# Mutating a helical minibinder against a PemK/MazF family toxin

A surface made mostly of strands and loops poses a mixed chemical problem. On this type II toxin-antitoxin system PemK/MazF family toxin, nonpolar isoleucine, proline and tryptophan side chains lie among lysines, a glutamate, a histidine and exposed backbone groups. A binder has to cover the nonpolar surface without stripping water from polar groups that it cannot pair.

The target sequence is: MAFNHQPYGRGDIIIMSNDPKPKNNNEQKGARPWLVVSRILLNENGPFVWALPFTTAERDYPLAFNWTEKMPNTETHGTLLCDQLTALDVKHRWTKPIEHTEIPAEVDYLIQAVLGYK

The starting design is a 94-residue minibinder: LEEVKERLRRLIEAPNFTEEVSVEILAELYKAIGKRFHRMDSPHEERLYKEAMRRYDEVSDIANAAVEAGGKDAELLRRLLEAVERLEAVLEQP

A model of the two together, with the target as the first chain:
């Protein structure tokens, strides 16, 4: 099983396959993009990366970052859900990189707010 | 998208559809959508993007079903190819 093991770093946008059996989730999203926000040092030393999901659904709340409007120079579109920080098991699920981007300072601020930092 | 369709045609003849293949295909489709709609300068373009994403979700659902069925179901793979063709048709609209 010698895959192309590129450790992901902050600003990588990746596609990950769906979980075949979402708990409680009656609507399964398609394979969706994720913005990696954890540092490469963490990512290269374990099976997990920490990432935020994109959605095409309309979301209007303070922790929903309108990526399409605010990051028009990327090819990724949608709303980034900054309150859904998720540890993704990239060792046991297939992933593919889509693009790399700068993480906006507002996104980093929202992550800090979610985690209770100043 | 022609490479994705050719890959699926070969898989229909000798089915072995895995999660790895599914992710590879979905990533290529997502990149194609992003390229086609890199700039959305009108309500028409926004409507096409939303339609493309609906088609993408359909492809993803069928791809998941094909993996869950064990990857040997040629009929699911034919449906997957048809869904990719529907997505391609949206991307080709002016």
């Amino acid at each position: 099983m010698a895959f192309n093991h590129q450790p992901y770093g902050r600003g990588d946008i990746i596609i990950m396959s769906n979980d075949p059996k979402p708990k409680n989730n009656n609507e399964q999203k398609g394979a969706r993009p994720w913005l990696v926000v954890s540092r490469i040092l963490l990512n290269e030393n374990g099976p997990f990366v920490w990432a935020l999901p994109f959605t095409t659904a309309e979301r209007d709340y303070p922790l929903a970052f309108n990526w399409t409007e605010k990051m028009p120079n990327t090819e990724t579109h949608g709303t980034l859900l900054c309150d859904q920080l998720t540890a993704l098991d990239v060792k046991h699920r297939w992933t593919k990189p889509i693009e790399h981007t700068e993480i906006p300072a507002e996104v980093d601020y929202l992550i800090q707010a979610v985690l209770g930092y100043k | 998208l022609e490479e994705v369709k050719e890959r699926l045609r070969r898989l229909i003849e000798a089915p072995n559809f895995t999660e790895e293949v599914s992710v590879e295909i979905l990533a290529e489709l997502y990149k194609a959508i992003g390229k086609r709609f890199h700039r959305m300068d009108s309500p028409h373009e926004e409507r096409l993007y939303k339609e493309a994403m609906r088609r993408y979700d359909e492809v993803s659902d069928i791809a998941n079903a094909a993996v869950e069925a064990g990857g040997k179901d040629a009929e699911l793979l034919r449906r997957l190819l048809e869904a990719v063709e529907r997505l391609e048709a949206v991307l080709e609209q002016p």

Every structure and binding outcome discussed here is computed rather than measured.

At the start, the binder's second helix runs from target Trp94 and Lys96 across a nonpolar patch formed by target Ile15, Pro33 and Ile98. The following loop meets target Asn73 and His77, and the third helix returns past target Thr56, Ala31 and Gly30. Each round mutates the running best, which is initially this design.

## Round 1: E24L/Y49K

Per the model, E24L/Y49K probably impairs recognition of the target severely. Binder Glu24 originally lies against target Lys96, and binder Tyr49 against target His77. The variant cannot be placed reliably, so its contacts are unknown. Removing an acid beside a lysine and an aromatic ring beside a histidine could each be costly. The starting design remains the running best.

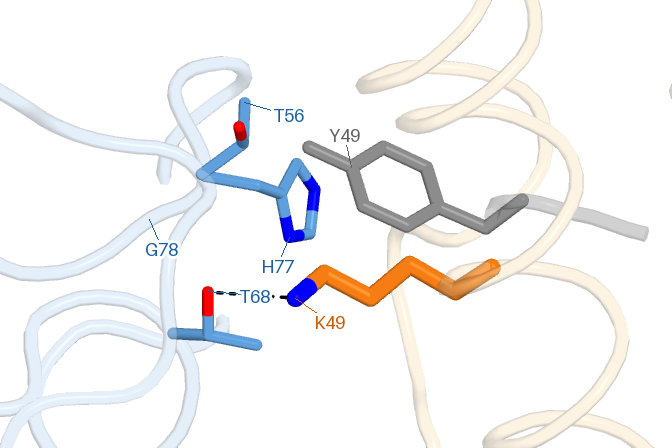
Y49K is shown near target Thr56, Thr68 and His77, with the old side chain gray, the new one orange and target residues blue. Only one of the repeated predictions is pictured each time, with dashes for its possible hydrogen bonds; some don't hold up in repeat predictions, and the text doesn't count them.

## Round 2: Y30R/N64E

It seems that Y30R/N64E is unfavorable to predicted binding, and the pair is dropped. Binder Tyr30 covers target Ile15, Pro33 and Ile98, whereas arginine reaches only the first two. Binder Glu64 only grazes target Asn18, against which the asparagine rests. Elsewhere, binder Glu19 loses its salt bridge to target Arg93. A charged group plausibly suits the nonpolar patch less well than a ring, although neither mutation is tested alone.

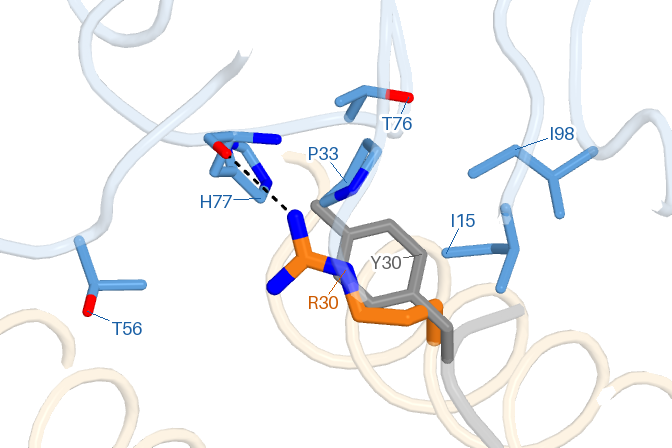
Y30R is shown with target Ile15, Pro33, His77 and Ile98.

## Round 3: A27W/K35R

One would expect the A27W/K35R variant to bind more weakly than the running best, which stays in place. In the second helix, binder Ala27 fits against target Ile15 and Lys96, while binder Lys35 only brushes target Glu75. No dependable complex emerges for the variant. Tryptophan may be too large for a space occupied by a methyl group.

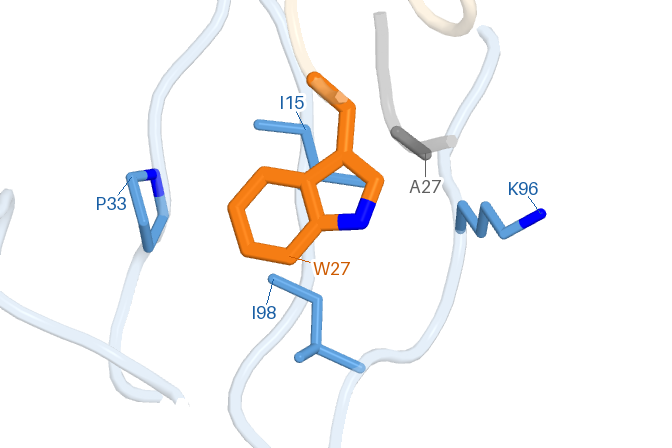
A27W is shown with target Ile15, Pro33, Lys96 and Ile98.

## Round 4: E19Y/L26W

After E19Y/L26W, the binder is predicted to bind far more loosely, and both mutations are discarded. Binder Glu19 has a hydrogen bond to target Ser17, a salt bridge to Arg93 and contact with Trp94, while binder Leu26 meets target Ala31. The variant's placement is uncertain. Two large rings may crowd the second helix, and the lost charge may add to the cost.

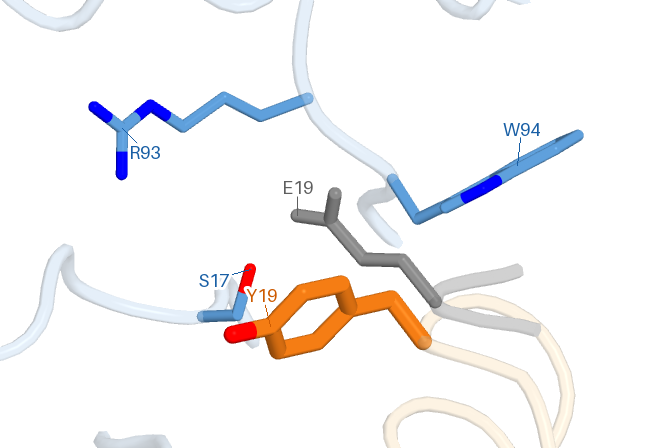
E19Y is shown with target Ser17, Arg93 and Trp94.

## Round 5: E24D/H38K

Introducing E24D/H38K increases the binder's predicted affinity, and this variant becomes the running best. Where binder Glu24 simply rests against target Lys96, the shorter Asp24 forms a salt bridge. In the loop, binder His38 contacts target Asn73, whereas Lys38 lies against target Glu75, as binder Lys35 now does too. Better charge pairing at both sites is a reasonable explanation, but their contributions cannot be separated.

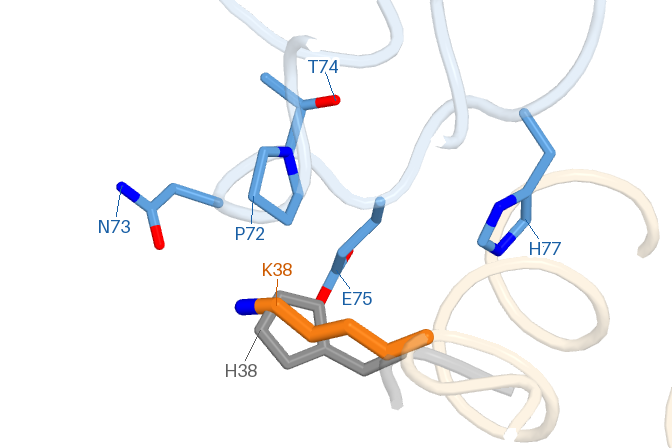
H38K is shown with target Asn73, Thr74, Glu75 and His77.

## Round 6: Y30F/K38E/D57S/S60D

With Y30F/K38E/D57S/S60D, modelled binding suffers greatly, and the set is rejected. Without a reliable new complex, only the old contacts offer clues. K38E puts an acid where the binder meets target Glu75. S60D replaces a small residue that hydrogen bonds to the backbone of target Ala31 with a charged one. Y30F removes a hydroxyl at the nonpolar patch, and D57S alters a marginal contact with target Glu27 and Gly30. Repulsion and a disrupted hydrogen bond are both plausible causes.

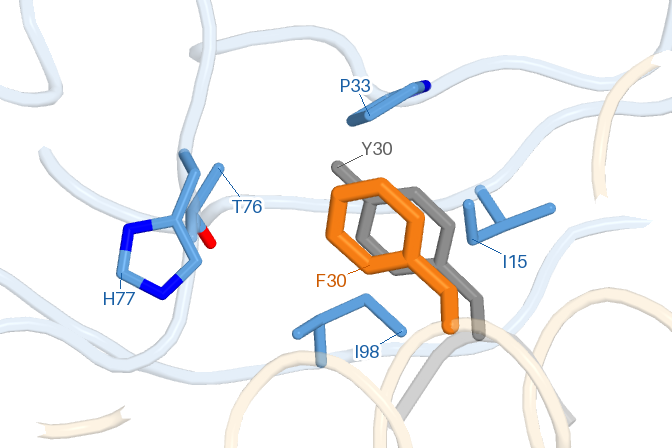
Y30F is shown with target Ile15, Pro33, His77 and Ile98.

## Round 7: K31W/G34Q

Per the model, K31W/G34Q probably weakens recognition sharply, so the running best stands. Binder Lys31 lies along target Ile98, and binder Gly34 just reaches target Glu75 and His77. The variant has no trustworthy bound arrangement. Both mutations add bulk, which may keep the second helix from settling against the toxin.

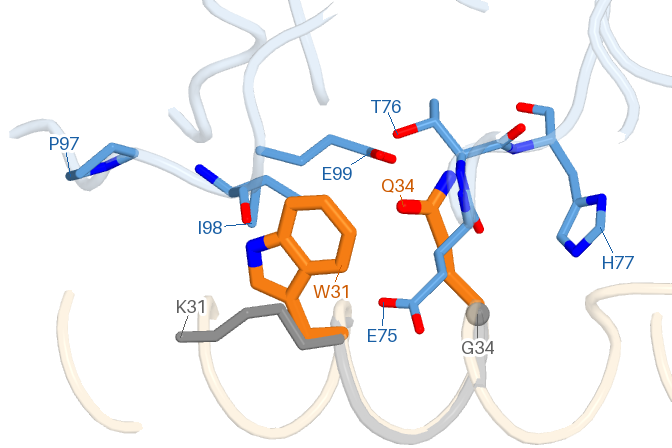
K31W/G34Q is shown with the variant laid onto the earlier design's pose, near target Glu75, His77 and Ile98.

## Round 8: M40L/Y49F

Placed in the running best, M40L/Y49F seems unfavorable to computed binding, and it is not kept. Binder Met40 contacts target His77, but Leu40 merely skims target Thr68. Binder Phe49 keeps the tyrosine's contact with target His77 and loses that with Thr56. Looser packing here may outweigh a new hydrogen bond from binder Tyr30 to the backbone of target His77.

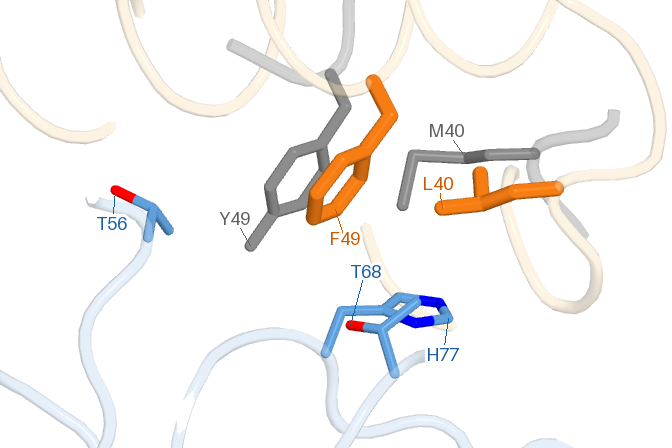
M40L/Y49F is shown with target Thr56, Thr68 and His77.

## Round 9: E19V/D57E/S60Q/D61Q

One would expect E19V/D57E/S60Q/D61Q to weaken binding, and the running best is retained. Binder Val19 still touches target Trp94 but cannot make glutamate's hydrogen bond to Ser17. Binder Gln60 preserves the bond to the backbone of target Ala31, while binder positions 57 and 61 lose their faint contacts. Further away, two hydrogen bonds to target His77 appear, but binder Leu26, Lys38 and Met40 lose contacts, and binder Glu46 approaches the like-charged target Glu58. The cost may therefore be spread across the interface.

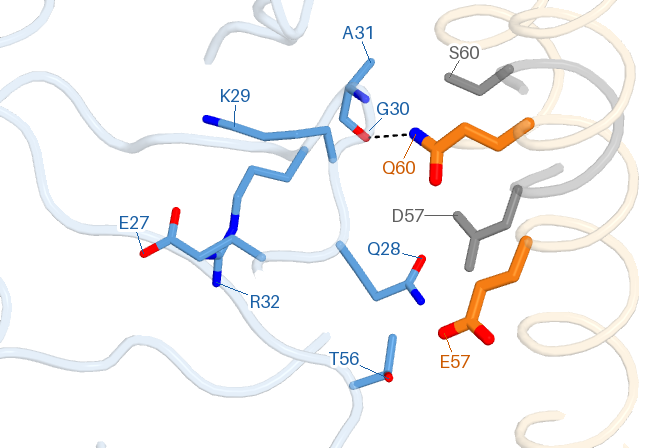
D57E/S60Q is shown with target Glu27, Lys29, Gly30 and Ala31.

## Round 10: V4I/L26V

After V4I/L26V, the modelled binder likely binds tighter, and both mutations are carried forward. Binder position 4, in the first helix, has no lasting target contact in either form. Binder Leu26 rests on target Ala31, whereas Val26 only grazes Ala31 and Ile15. The contacts do not explain the gain, though packing within the binder may play a part.

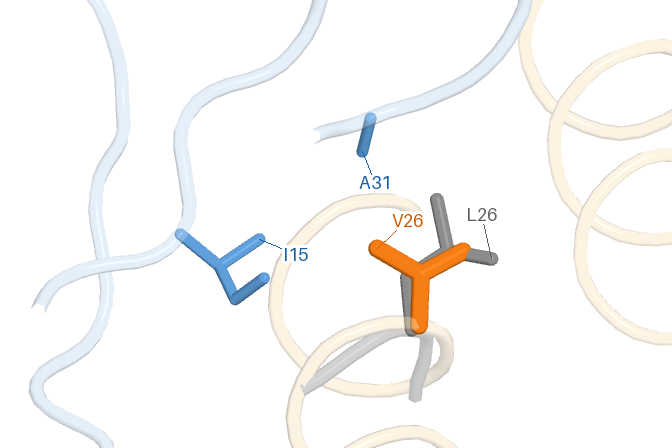
L26V is shown with target Ile15 and Ala31.

## Round 11: D61E/E68L

Introducing D61E/E68L into the third helix decreases predicted affinity, and the pair is set aside. Binder position 61 loses its light contact with target Lys29 and Gly30, and position 68 trades a glancing contact with target Lys23 for one with Gln28. The second helix gains contacts with target Trp94 and Ile15, but binder Lys38 and Met40 lose theirs with target Glu75 and His77. Binder Tyr56 also loses its hydrogen bond to the backbone of target Ala31. Together these changes suggest a less favorable seating.

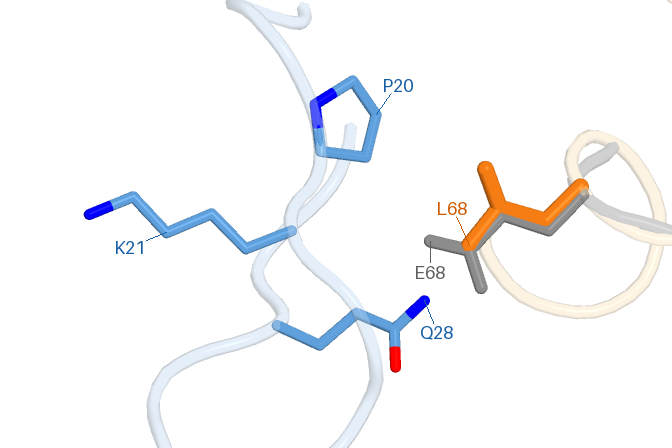
E68L is shown with the old binder laid onto the new pose, near target Pro20, Lys21 and Gln28.

## Round 12: L1M/N64D/A74P/P94Q

With L1M/N64D/A74P/P94Q, predicted binding improves, giving a new running best. Binder positions 1 and 94 are the chain ends, while 64 and 74 belong to the third and fourth helices. None contacts the target consistently before or after, so the contacts give no explanation and no single mutation can be credited.

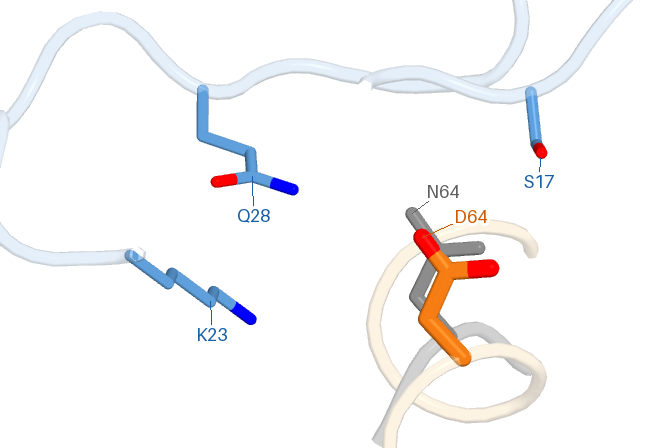
N64D is shown with target Ser17, Lys23 and Gln28.

## Round 13: R9L/N16P

Per the model, R9L/N16P probably leaves recognition intact, and the running best is unchanged. Binder position 9 in the first helix and position 16 in the following loop make no persistent target contact in either form, which may explain their tolerance.

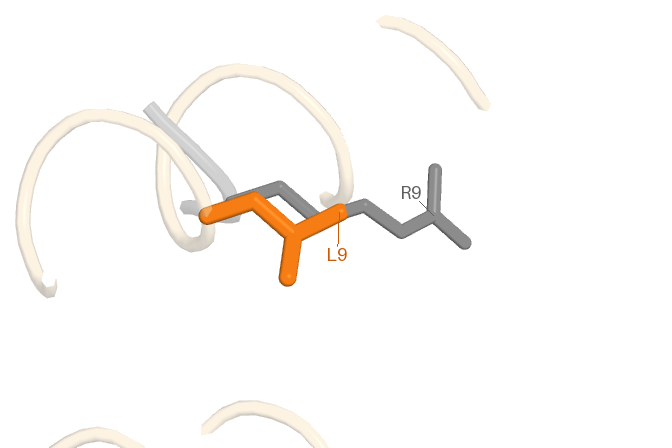
R9L is shown with no target residue close enough to draw.

## Round 14: N16P/A65E

It seems that N16P/A65E is inconsequential for predicted binding, and it is not adopted. Neither the binder's loop proline nor its new third-helix glutamate engages the target, and the same holds for the residues they replace.

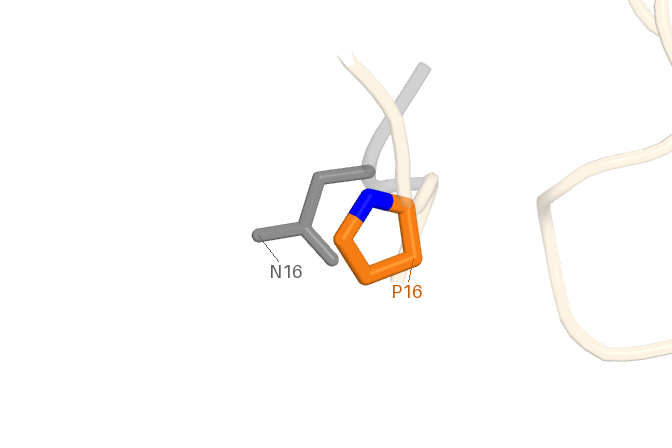
N16P is shown without target residues, as none lies near enough.

## Round 15: A65E/E92A

One would expect the A65E/E92A variant to bind about as tightly as the running best, which is kept. The binder gains an acid on its third helix and loses one from its fourth. Neither site holds a target contact before or after, consistent with the neutral result.

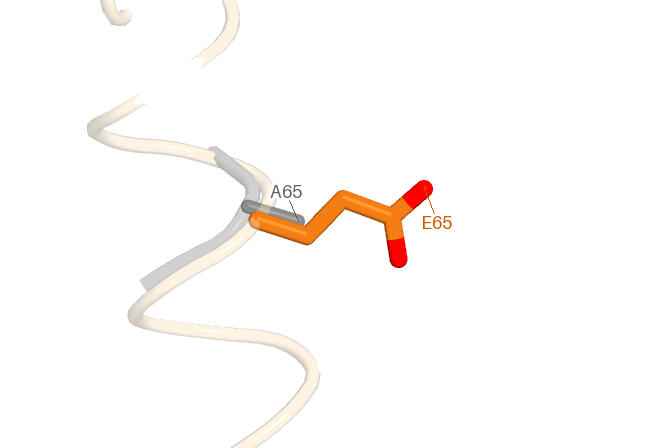
A65E is shown with no target residue within drawing range.

## Round 16: E20D/K35R/M53R/D61H

After E20D/K35R/M53R/D61H, the binder is predicted to bind far more loosely, and the set is rejected. Binder Asp20 keeps the contact with target Trp94, and binder Arg35 stays marginal beside target Glu75. Binder Arg53 retains methionine's contact with target Thr56 and adds packing and a hydrogen bond to His77, while binder His61 loses faint contacts with the target loop around Lys29. Binder Tyr30 gains target Thr76, but Lys38 and Ser60 no longer rest against target Glu75 and Gly30. Burying a charge at position 53 may be costly, although the contacts do not clearly account for so large a loss.

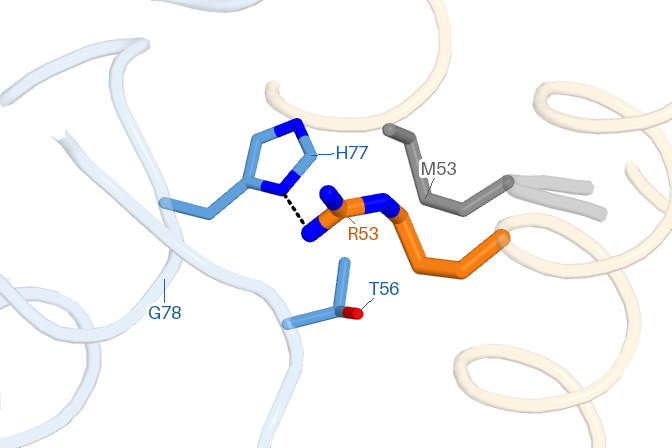
M53R is shown with target Thr56, His77 and Gly78.

## What this target asks of a binder

The best design overall comes from round 12 and carries L1M/V4I/E24D/L26V/H38K/N64D/A74P/P94Q. It is predicted to bind far better than the start, with a confidently modelled interface.

Its sequence is: MEEIKERLRRLIEAPNFTEEVSVDIVAELYKAIGKRFKRMDSPHEERLYKEAMRRYDEVSDIADAAVEAGGKDPELLRRLLEAVERLEAVLEQQ

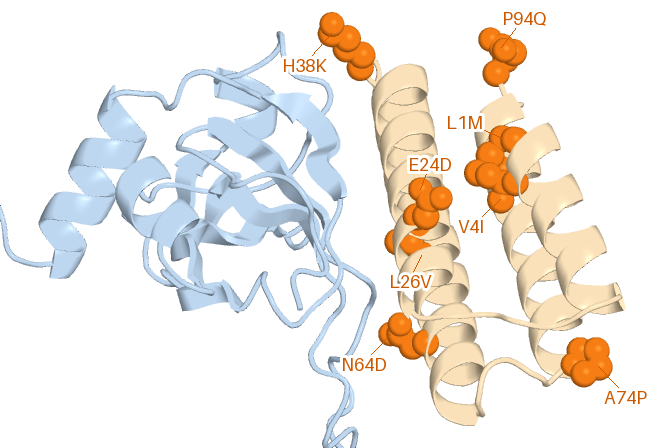
The final complex is shown with the target pale blue, the binder pale orange and side chains that differ from the start as orange spheres.

The predictions favor a second helix that combines close packing with matched charge. Binder Glu19, Glu20 and Val23 gather around target Trp94, and a short acid at binder position 24 pairs with target Lys96. A small Ala27, an aromatic Tyr30 and the long side chain of Lys31 cover the target's Ile15, Pro33 and Ile98.

Beyond that patch, the favored binder offers Lys38 to target Glu75 and surrounds target His77 with the Phe37 backbone, a flexible Met40 and an aromatic Tyr49. Binder Met53 supplies nonpolar contact with target Thr56, while the hydroxyl-bearing Tyr56 and Ser60 hydrogen bond to the backbone of target Ala31.

Because the mutations come in groups, preferences at single positions remain inferences. With that limit, the predictions disfavor added bulk at binder positions 26, 27, 31 and 34, loss of the acids at 19 and 24, positive charge at 30, 49 and 53, and negative charge at 38 and 60. They tolerate the substitutions tried at positions 9, 16, 65 and 92, which lie outside the interface.